Side-chain changes in a minibinder against a Cystobacterineae response regulatory domain

The target is a response regulatory domain-containing protein from Cystobacterineae, and the sequence used may be one domain of it.

Target sequence: MSLPTTEELIPVLGPDAKERTERSDELKVEPVRSAVLVVEDDPSHREILVEMLAGWGYEPLPVGSAEEAEFAVRNKRMDAAIVDVFLPGRSGATLMSRLRERFPQAVLIGVSAMSDSAMARKCKGLGADLFIGKPLNPERLSEALQSKHTSWH

The site includes the target's acidic loop pair Asp41 and Asp42, a helical face running from Pro43 to Trp56, and a neighbouring stretch from Pro135 to Glu139. The binder is a 71-residue minibinder that meets this surface with two helices.

Starting design: PSPKYRGWTEEEKRREVRIIILRMSGLLTYMGYMLEEARRKGAPLEKARRIVRFFRRQYRRKERLLEEVLA

In silico complex, binder last:
């Protein structure tokens, strides 16, 4: 079926498609999409990241500030975070260390419009697993999100 | 003249202009990434049109910010 019409969608709209929740043992482990916090004050760049993450199958949690970030994850799992370290109010570094404390297993990625080796080392010292310069290459970002947090120092 | 930048020093305005320009350059790079991915996946042309419209809208927003800073 290369080009389905509306009439050809009926078989896939059966009741069982709506019942495929936590009740099916063989479907009990429906993939919960990994939640990725996106902390970015530029609305345009934030929306771009949301589009990229959603297209890769992640659940993006977009926020514009460190305060919004802490609110967004207060009652949620967070599997990864992309944090702009130059947030307004000097709070990106503080946020990074707090996220590492709260989510020891999360992949934490620091990002910056202008990177240098000193900033990268600072982010890693605050708990980041990786540092990526903007604009974020999609292959590098996708690869980083698939990595695991390491206690490697 | 925009009230958002009223009272800013010339140095603060120059810094803001540089930030806006960097963000505009980033938009073009991201558009290139998304268009190439759409091309590689054989997406229909309408997908490419939506990508271009989205980025044109964001770019124009940045142009207006730049005009406000320089006014």
């Amino acid at each position: 079926m290369s080009l389905p019409t509306t009439e050809e969608l009926i078989p896939v709209l059966g009741p069982d498609a709506k019942e495929r929740t936590e009740r099916s043992d063989e479907l009990k482990v429906e993939p919960v999409r990994s939640a990725v916090l996106v902390v970015e004050d530029d609305p345009s760049h934030r929306e771009i990241l949301v589009e990229m993450l959603a297209g890769w199958g992640y659940e993006p949690l977009p926020v514009g500030s460190a305060e919004e970030a802490e609110f967004a994850v207060r009652n949620k799992r967070m599997d990864a975070a992309i944090v702009d370290v130059f947030l307004p109010g000097r709070s990106g570094a503080t946020l990074m260390s707090r996220l590492r404390e709260r989510f020891p297993q999360a992949v934490l990625i620091g990002v910056s419009a202008m990177s240098d080796s000193a900033m990268a080392r600072k982010c890693k010292g605050l708990g980041a697993d990786l540092f990526i310069g903007k604009p974020l290459n999609p292959e590098r970002l996708s690869e980083a999100l698939q990595s695991k947090h390491t206690s490697w120092h | 003249p925009s009230p958002k930048y009223r009272g800013w020093t010339e140095e603060e305005k120059r810094r803001e202009v540089r930030i806006i320009i960097l963000r505009m350059s980033g938009l073009l790079t991201y558009m290139g990434y998304m268009l190439e991915e759409a091309r590689r996946k054989g997406a229909p042309l309408e997908k490419a049109r939506r990508i271009v419209r989205f980025f044109r809208r964001q770019y124009r927003r940045k142009e207006r910010l730049l005009e406000e800073v320089l006014a």

All structures and binding outcomes here are computed predictions, not experimental findings. Each candidate is built on the best design so far, called the baseline, and compared with it.

The first candidate, p.Arg23Leu, replaces a helix 1 arginine that forms salt bridges with target Asp41 and Asp42. The variant is predicted to bind far worse. No reliable bound arrangement emerges, so its contacts are unknown, but leucine presumably cannot stand in for a positive charge beside this acidic loop.

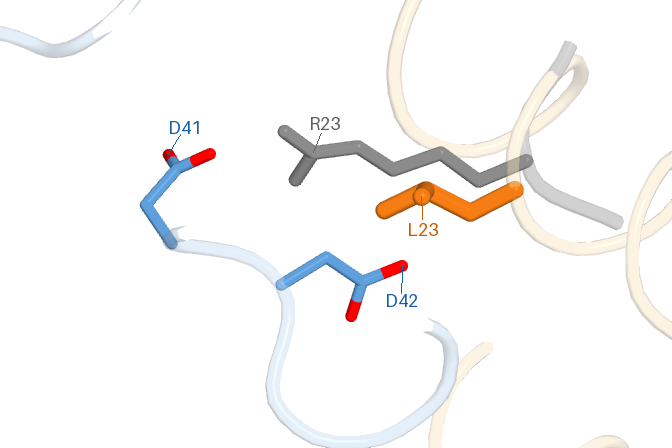
Binder p.Arg23Leu on the baseline pose near target Asp41 and Asp42, with the old side chain gray, the new one orange and target residues blue. Only one of the repeated predictions is pictured each time, with dashes for its possible hydrogen bonds; the text counts only contacts that most of the models share.

On helix 2, p.Lys62Asn changes a lysine that pairs with target Asp42. Predicted affinity is compromised. The binder shifts, its Asn62 hydrogen bonds to target Ser44, and its Arg61 meets target Pro43. A short, neutral amide seems a poor exchange for the salt bridge.

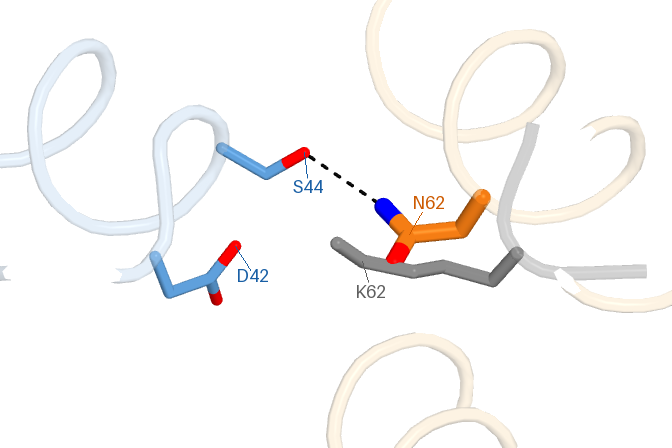
Binder p.Lys62Asn with target Asp42 and Ser44.

The change p.Tyr30Trp alters a helix 1 tyrosine that lies against target His45, Ile48, Met52, Pro135 and Leu136 and hydrogen bonds to the Leu136 backbone. The modelled interface is far worse than the baseline's. Tryptophan keeps the backbone bond but trades target Met52 for Leu49 as the binder moves. The larger ring may fit only by displacing its helix.

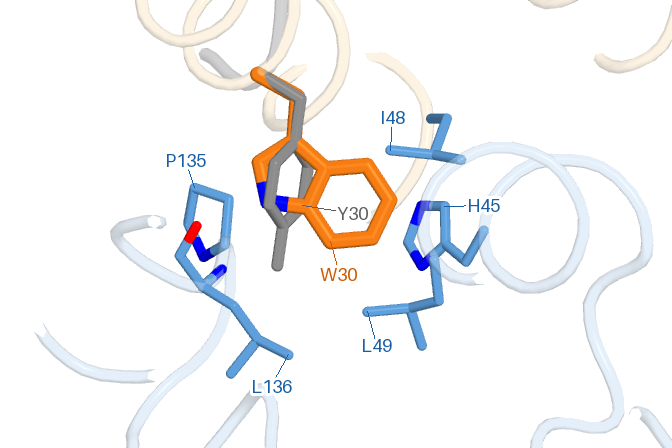
Binder p.Tyr30Trp with target His45, Ile48, Leu49, Pro135 and Leu136.

Next, p.Gln58Leu replaces a helix 2 glutamine that touches and hydrogen bonds to target Ser44. This is a large upgrade to predicted binding. Leu58 gives up the hydrogen bond but rests on both Ser44 and Ile48 of the target, while binder Phe54 gains contact with target Glu51. Covering the nonpolar isoleucine probably outweighs the lost bond. This candidate becomes the baseline.

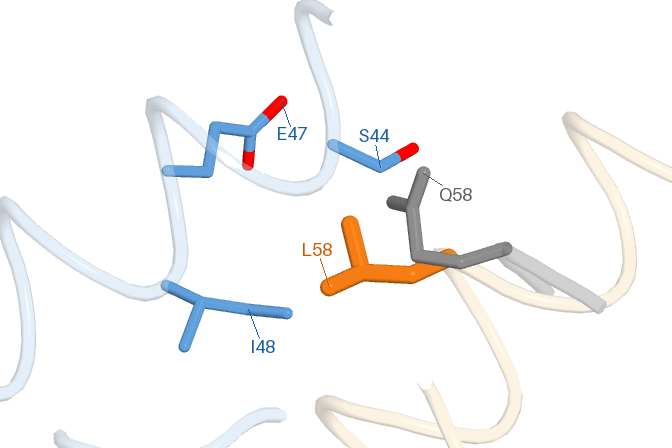
Binder p.Gln58Leu with target Ser44, Glu47 and Ile48.

The pair p.Phe54Gln and p.Arg57His sits on helix 2, where the phenylalanine covers target Glu47, Ile48 and Glu51 and the arginine has no lasting partner. The candidate is expected to be a far poorer binder. Gln54 only hydrogen bonds to target Glu51, and His57 stays unengaged. The binder moves, breaking its Arg23 bridge to target Asp42 and its Tyr30 hydrogen bond to target His45. Loss of the ring is a plausible cause, though neither change is isolated.

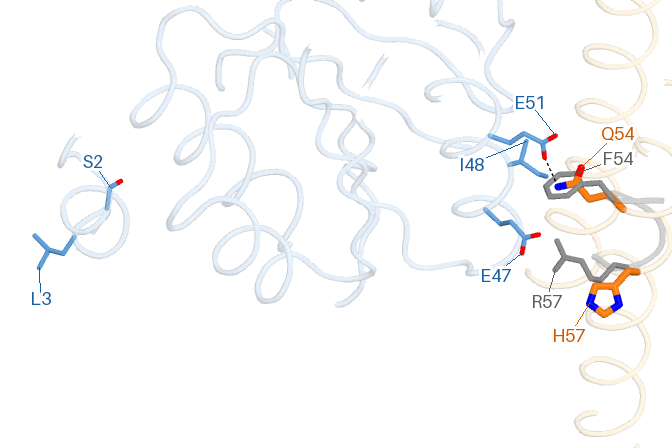
Binder p.Phe54Gln and p.Arg57His with target Glu47, Ile48 and Glu51.

Another candidate combines p.Tyr30Met, at the tyrosine bonded to target His45 and Leu136, with p.Arg57Gln, at the unpaired arginine. It is predicted to bind worse. In a shifted pose, Met30 reaches only target Ile48 and Pro135, and Gln57 finds no stable partner. The missing tyrosine bonds and packing probably matter, although the second change may contribute.

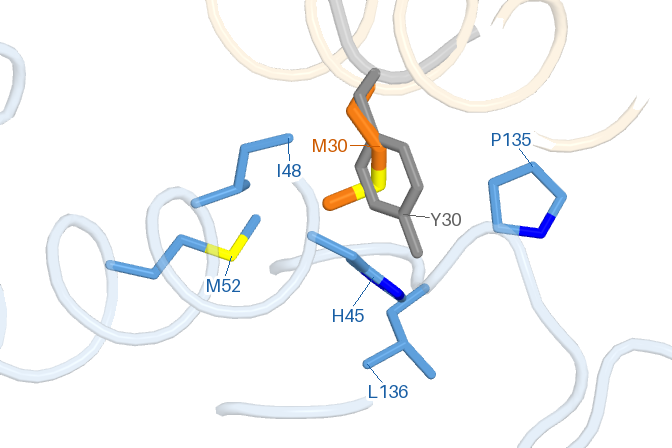
Binder p.Tyr30Met with target His45, Ile48, Met52, Pro135 and Leu136.

With p.Tyr30Glu, an acid replaces the same ring between the target's helical face and its Pro135 loop. Predicted affinity is severely compromised. The binder shifts, and Glu30 still hydrogen bonds to target His45 and the Leu136 backbone but loses Ile48 and Met52. Hydrogen bonds alone appear insufficient, and placing a charge in this largely nonpolar pocket is probably costly.

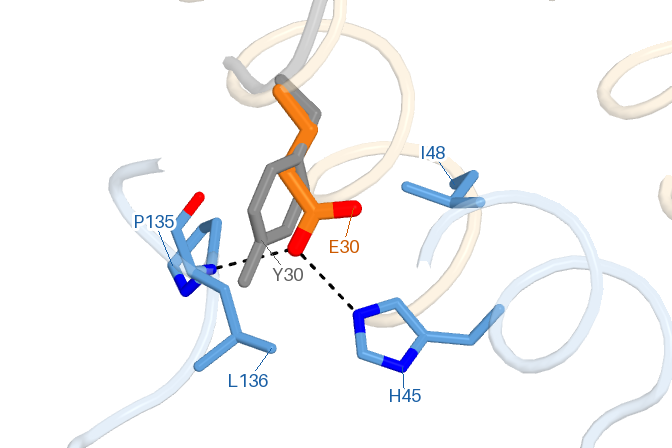
Binder p.Tyr30Glu with target His45, Ile48, Pro135 and Leu136.

The change p.Phe55Tyr adds a hydroxyl to a helix 2 ring that rests on target Ile48. The computed interface is much poorer than the baseline's. Tyr55 holds no consistent contact, and the binder is displaced. There may be neither room nor a polar partner for the hydroxyl.

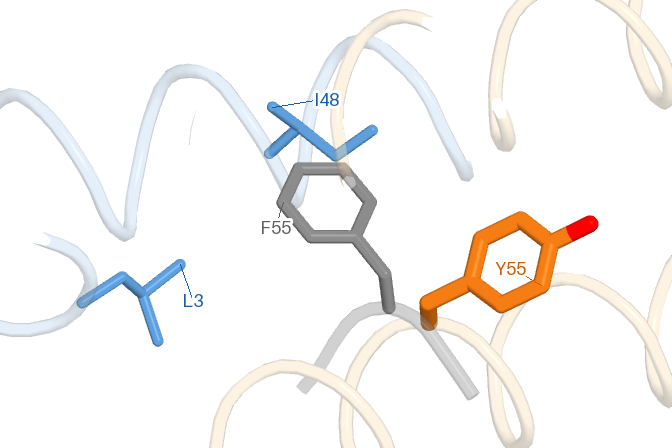
Binder p.Phe55Tyr with target Leu3 and Ile48.

Two charges are reversed in p.Glu37Arg and p.Glu46Arg. Binder Glu37, on helix 1, hydrogen bonds to target Trp56, while Glu46, on helix 2, has no regular contact. Together they are a large downgrade to predicted binding. In the altered pose, Arg37 only grazes target Trp56 and Glu139, and Arg46 comes near target Lys18. Both the lost bond and repulsion between positive charges could contribute.

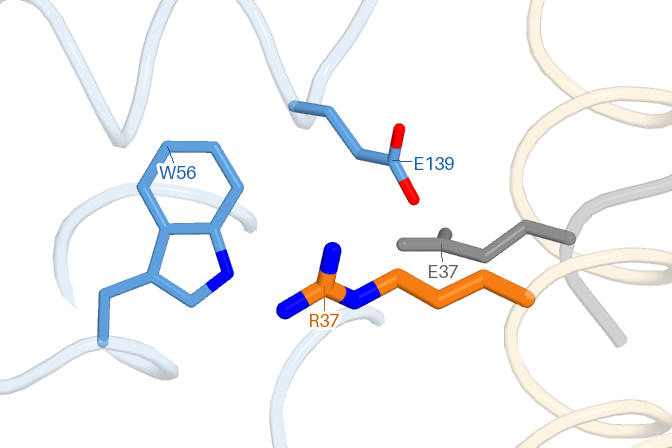
Binder p.Glu37Arg with target Trp56 and Glu139.

On helix 2, p.Arg50Thr and p.Arg61Pro remove two arginines, the first without a steady partner and the second paired with target Glu47. The result is expected to be a much weaker binder. Neither new residue engages the target, and the pose moves. Proline removes the salt bridge and may distort the helix, but its effect cannot be separated from the threonine's.

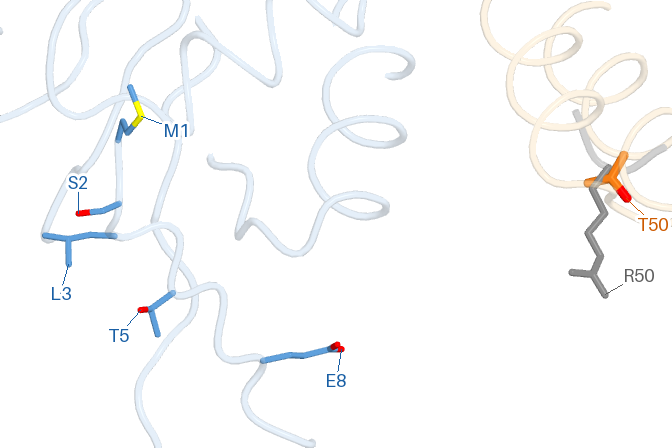
Binder p.Arg50Thr with target Met1, Ser2, Leu3, Thr5 and Glu8.

The changes p.Tyr33Ala and p.Phe54Gln remove a helix 1 ring lying on target Asn137 and Pro138 and the helix 2 ring over target Ile48. This variant binds worse in the prediction. Ala33 keeps only target Pro138, and Gln54 hydrogen bonds to target Glu47 and Glu51. The binder shifts, losing polar links to target Asp42, His45 and Glu47. The new bonds apparently do not repay the combined losses.

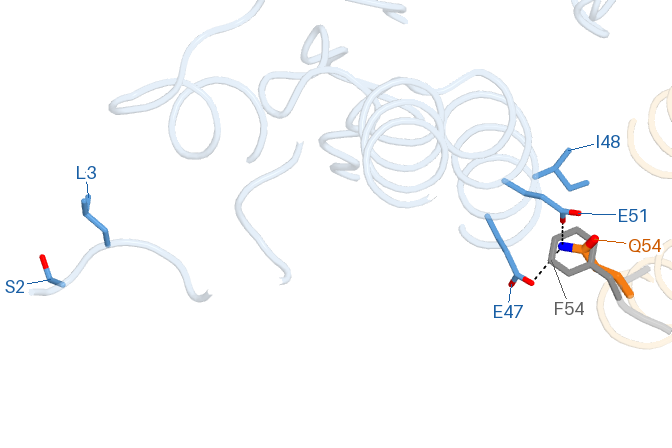
Binder p.Phe54Gln with target Glu47, Ile48 and Glu51.

In p.Thr29Met with p.Arg57Lys, the helix 1 threonine touching target Pro135 changes alongside the unpaired arginine. Computed affinity is reduced. Met29 still touches target Pro135, and Lys57 gains a salt bridge to target Glu47, so the contacts do not explain the decline.

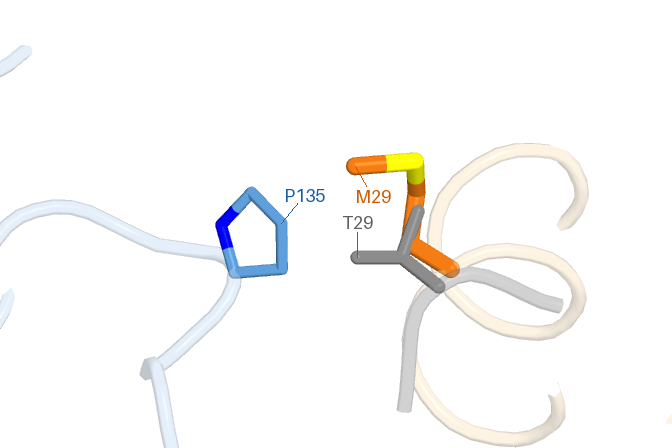
Binder p.Thr29Met with target Pro135.

The pair p.Leu22Arg and p.Gly26Asp alters two helix 1 positions that make no persistent contact with the target. The modelled interface is better than the baseline's. Arg22 brushes target Ala113 and Asp26 settles against target Pro135, although binder Arg23 loses its bridge to target Asp41. Added contact with the target's loops may help, but neither change can take the credit alone. Both join p.Gln58Leu in the new baseline.

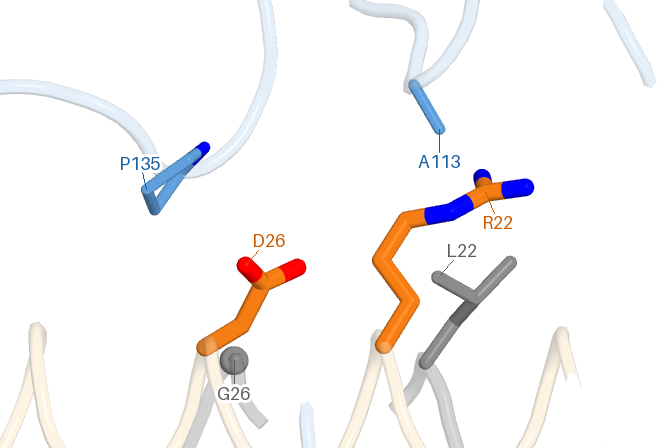
Binder p.Leu22Arg and p.Gly26Asp with target Ala113 and Pro135.

The change p.Lys62Leu returns to the lysine paired with target Asp42. It amounts to a large downgrade in predicted binding. Leu62 scarcely reaches target Ser44, and new helix 1 contacts with target Met52, Trp56 and Leu136 do not compensate. Since both a polar and a nonpolar neutral replacement fare worse, the positive charge is probably what counts.

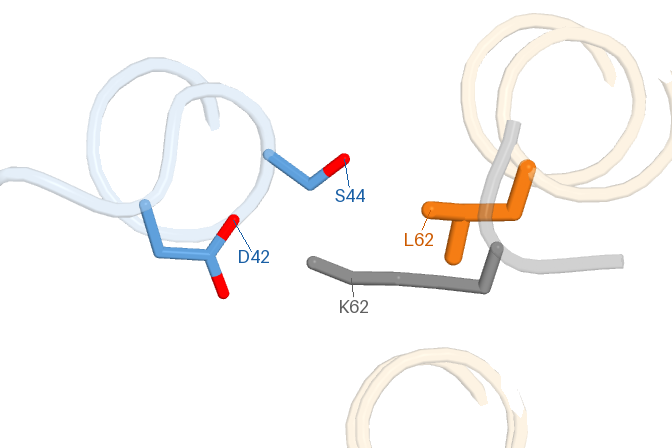
Binder p.Lys62Leu with target Asp42 and Ser44.

On helix 1, p.Tyr33Leu and p.Arg40Tyr replace the ring on target Asn137 and Pro138 and an arginine paired with target Glu139. The candidate is expected to be a poorer binder. Leu33 retains only target Pro138, and Tyr40 just skims target Glu139. As the pose shifts, binder Asp26 leaves target Pro135, and binder Arg57 loses a bridge to target Glu47 present in this baseline. Reduced coverage and lost charge pairing may share the blame.

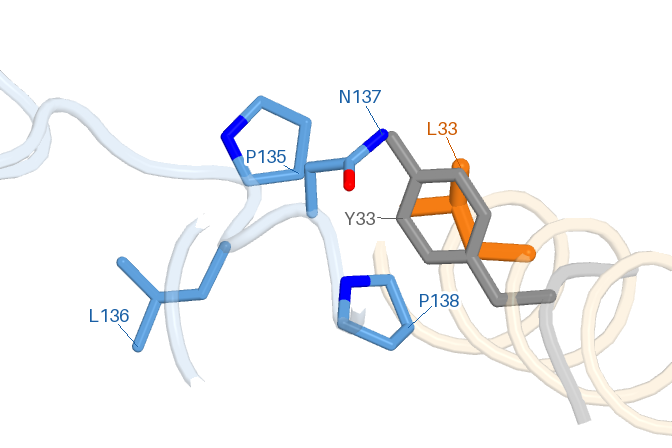
Binder p.Tyr33Leu with target Pro135, Leu136, Asn137 and Pro138.

Applied to the current baseline, p.Tyr30Trp again replaces the tyrosine bonded to target His45 and Leu136. The variant is predicted to bind far worse. Trp30 keeps the backbone bond but loses the hydrogen bond to target His45 and contact with Met52, while binder Arg23 switches from target Asp42 to Asp41. The binder stays in place this time, suggesting that the underlying problem is local fit.

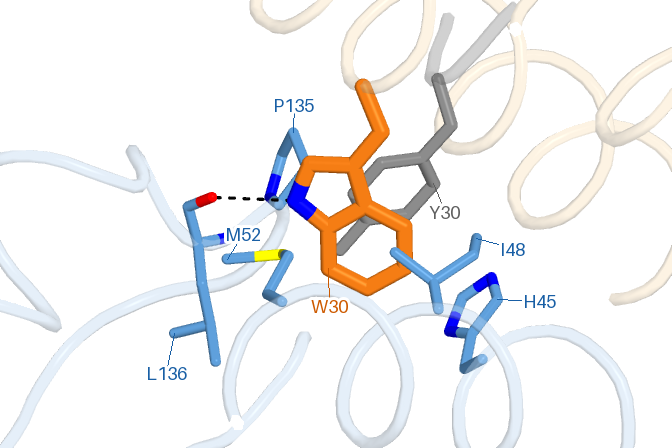
Binder p.Tyr30Trp with target His45, Ile48, Met52, Pro135 and Leu136.

The change p.Tyr33Trp enlarges the ring over target Asn137 and Pro138. The computed interface is about equal to the baseline's. Trp33 also reaches target Pro135 and Leu136, but binder Arg40 loses its bridge to target Glu139, and the two effects may cancel. The change is not carried forward.

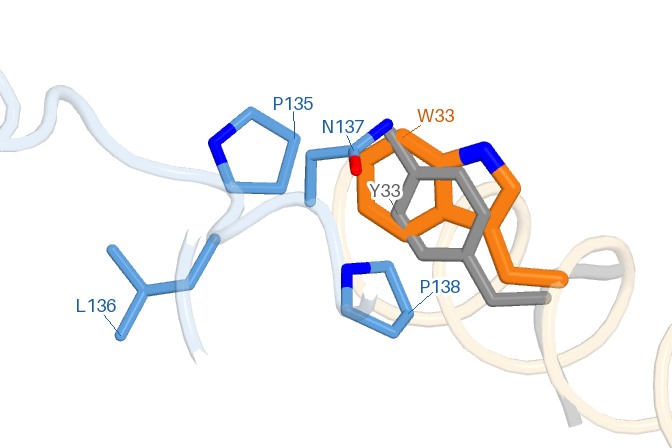
Binder p.Tyr33Trp with target Pro135, Leu136, Asn137 and Pro138.

Combining p.Asp26Tyr with p.Tyr33Trp changes the aspartate on target Pro135 together with the tyrosine on target Asn137 and Pro138. Predicted binding is on par with the baseline. Tyr26 lies against target Lys134 and Pro135, Trp33 again spans target Pro135 to Pro138, and binder Arg23 regains target Asp41. This edge seems to tolerate large rings, though the contacts do not explain the lack of gain. The baseline stands.

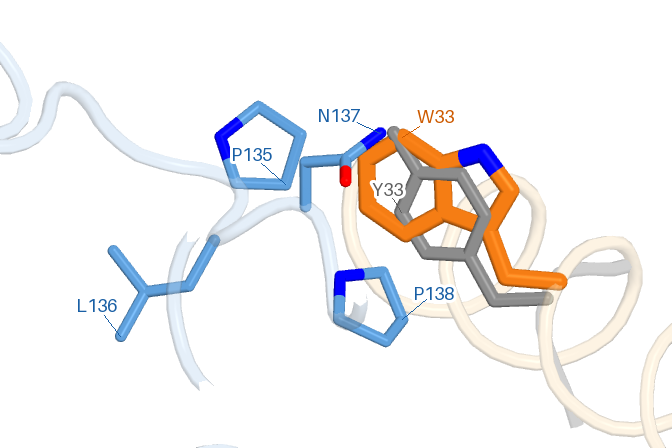
Binder p.Tyr33Trp, from the paired candidate, with target Pro135, Leu136, Asn137 and Pro138.

The best design overall carries p.Leu22Arg, p.Gly26Asp and p.Gln58Leu. It is predicted to bind far better than the starting design, and its interface is modelled with confidence.

Final sequence: PSPKYRGWTEEEKRREVRIIIRRMSDLLTYMGYMLEEARRKGAPLEKARRIVRFFRRLYRRKERLLEEVLA

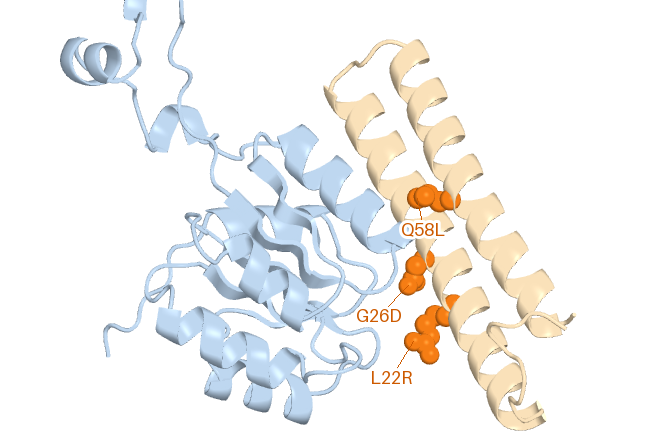
The final complex, with the target pale blue, the binder pale orange and the side chains that differ from the start as orange spheres.

The predictions favor a nonpolar centre around target Ile48, built from binder Tyr30, Phe54, Phe55 and Leu58. Tyrosine appears to suit position 30 because it combines ring packing with hydrogen bonds to target His45 and the Leu136 backbone. Around this centre, they favor positive binder side chains facing the target's acids, most clearly Arg23 and Lys62 at target Asp42. Support for binder Arg61 at target Glu47, Arg40 at target Glu139 and Glu37 at target Trp56 is less direct, since each changes only in combination. Along the target's Pro135 stretch, tyrosine or tryptophan serves at binder position 33, and Arg22 with Asp26 is favored as a pair.

The predictions disfavor neutral replacements for binder Arg23 or Lys62, tryptophan or glutamate at position 30, and a hydroxyl on Phe55. Paired changes also caution against methionine at binder position 29 or 30, smaller side chains at 33, glutamine at 54 and proline within helix 2. Extra contacts alone do not reliably improve predicted binding, especially when they cost central packing or an established charge pair.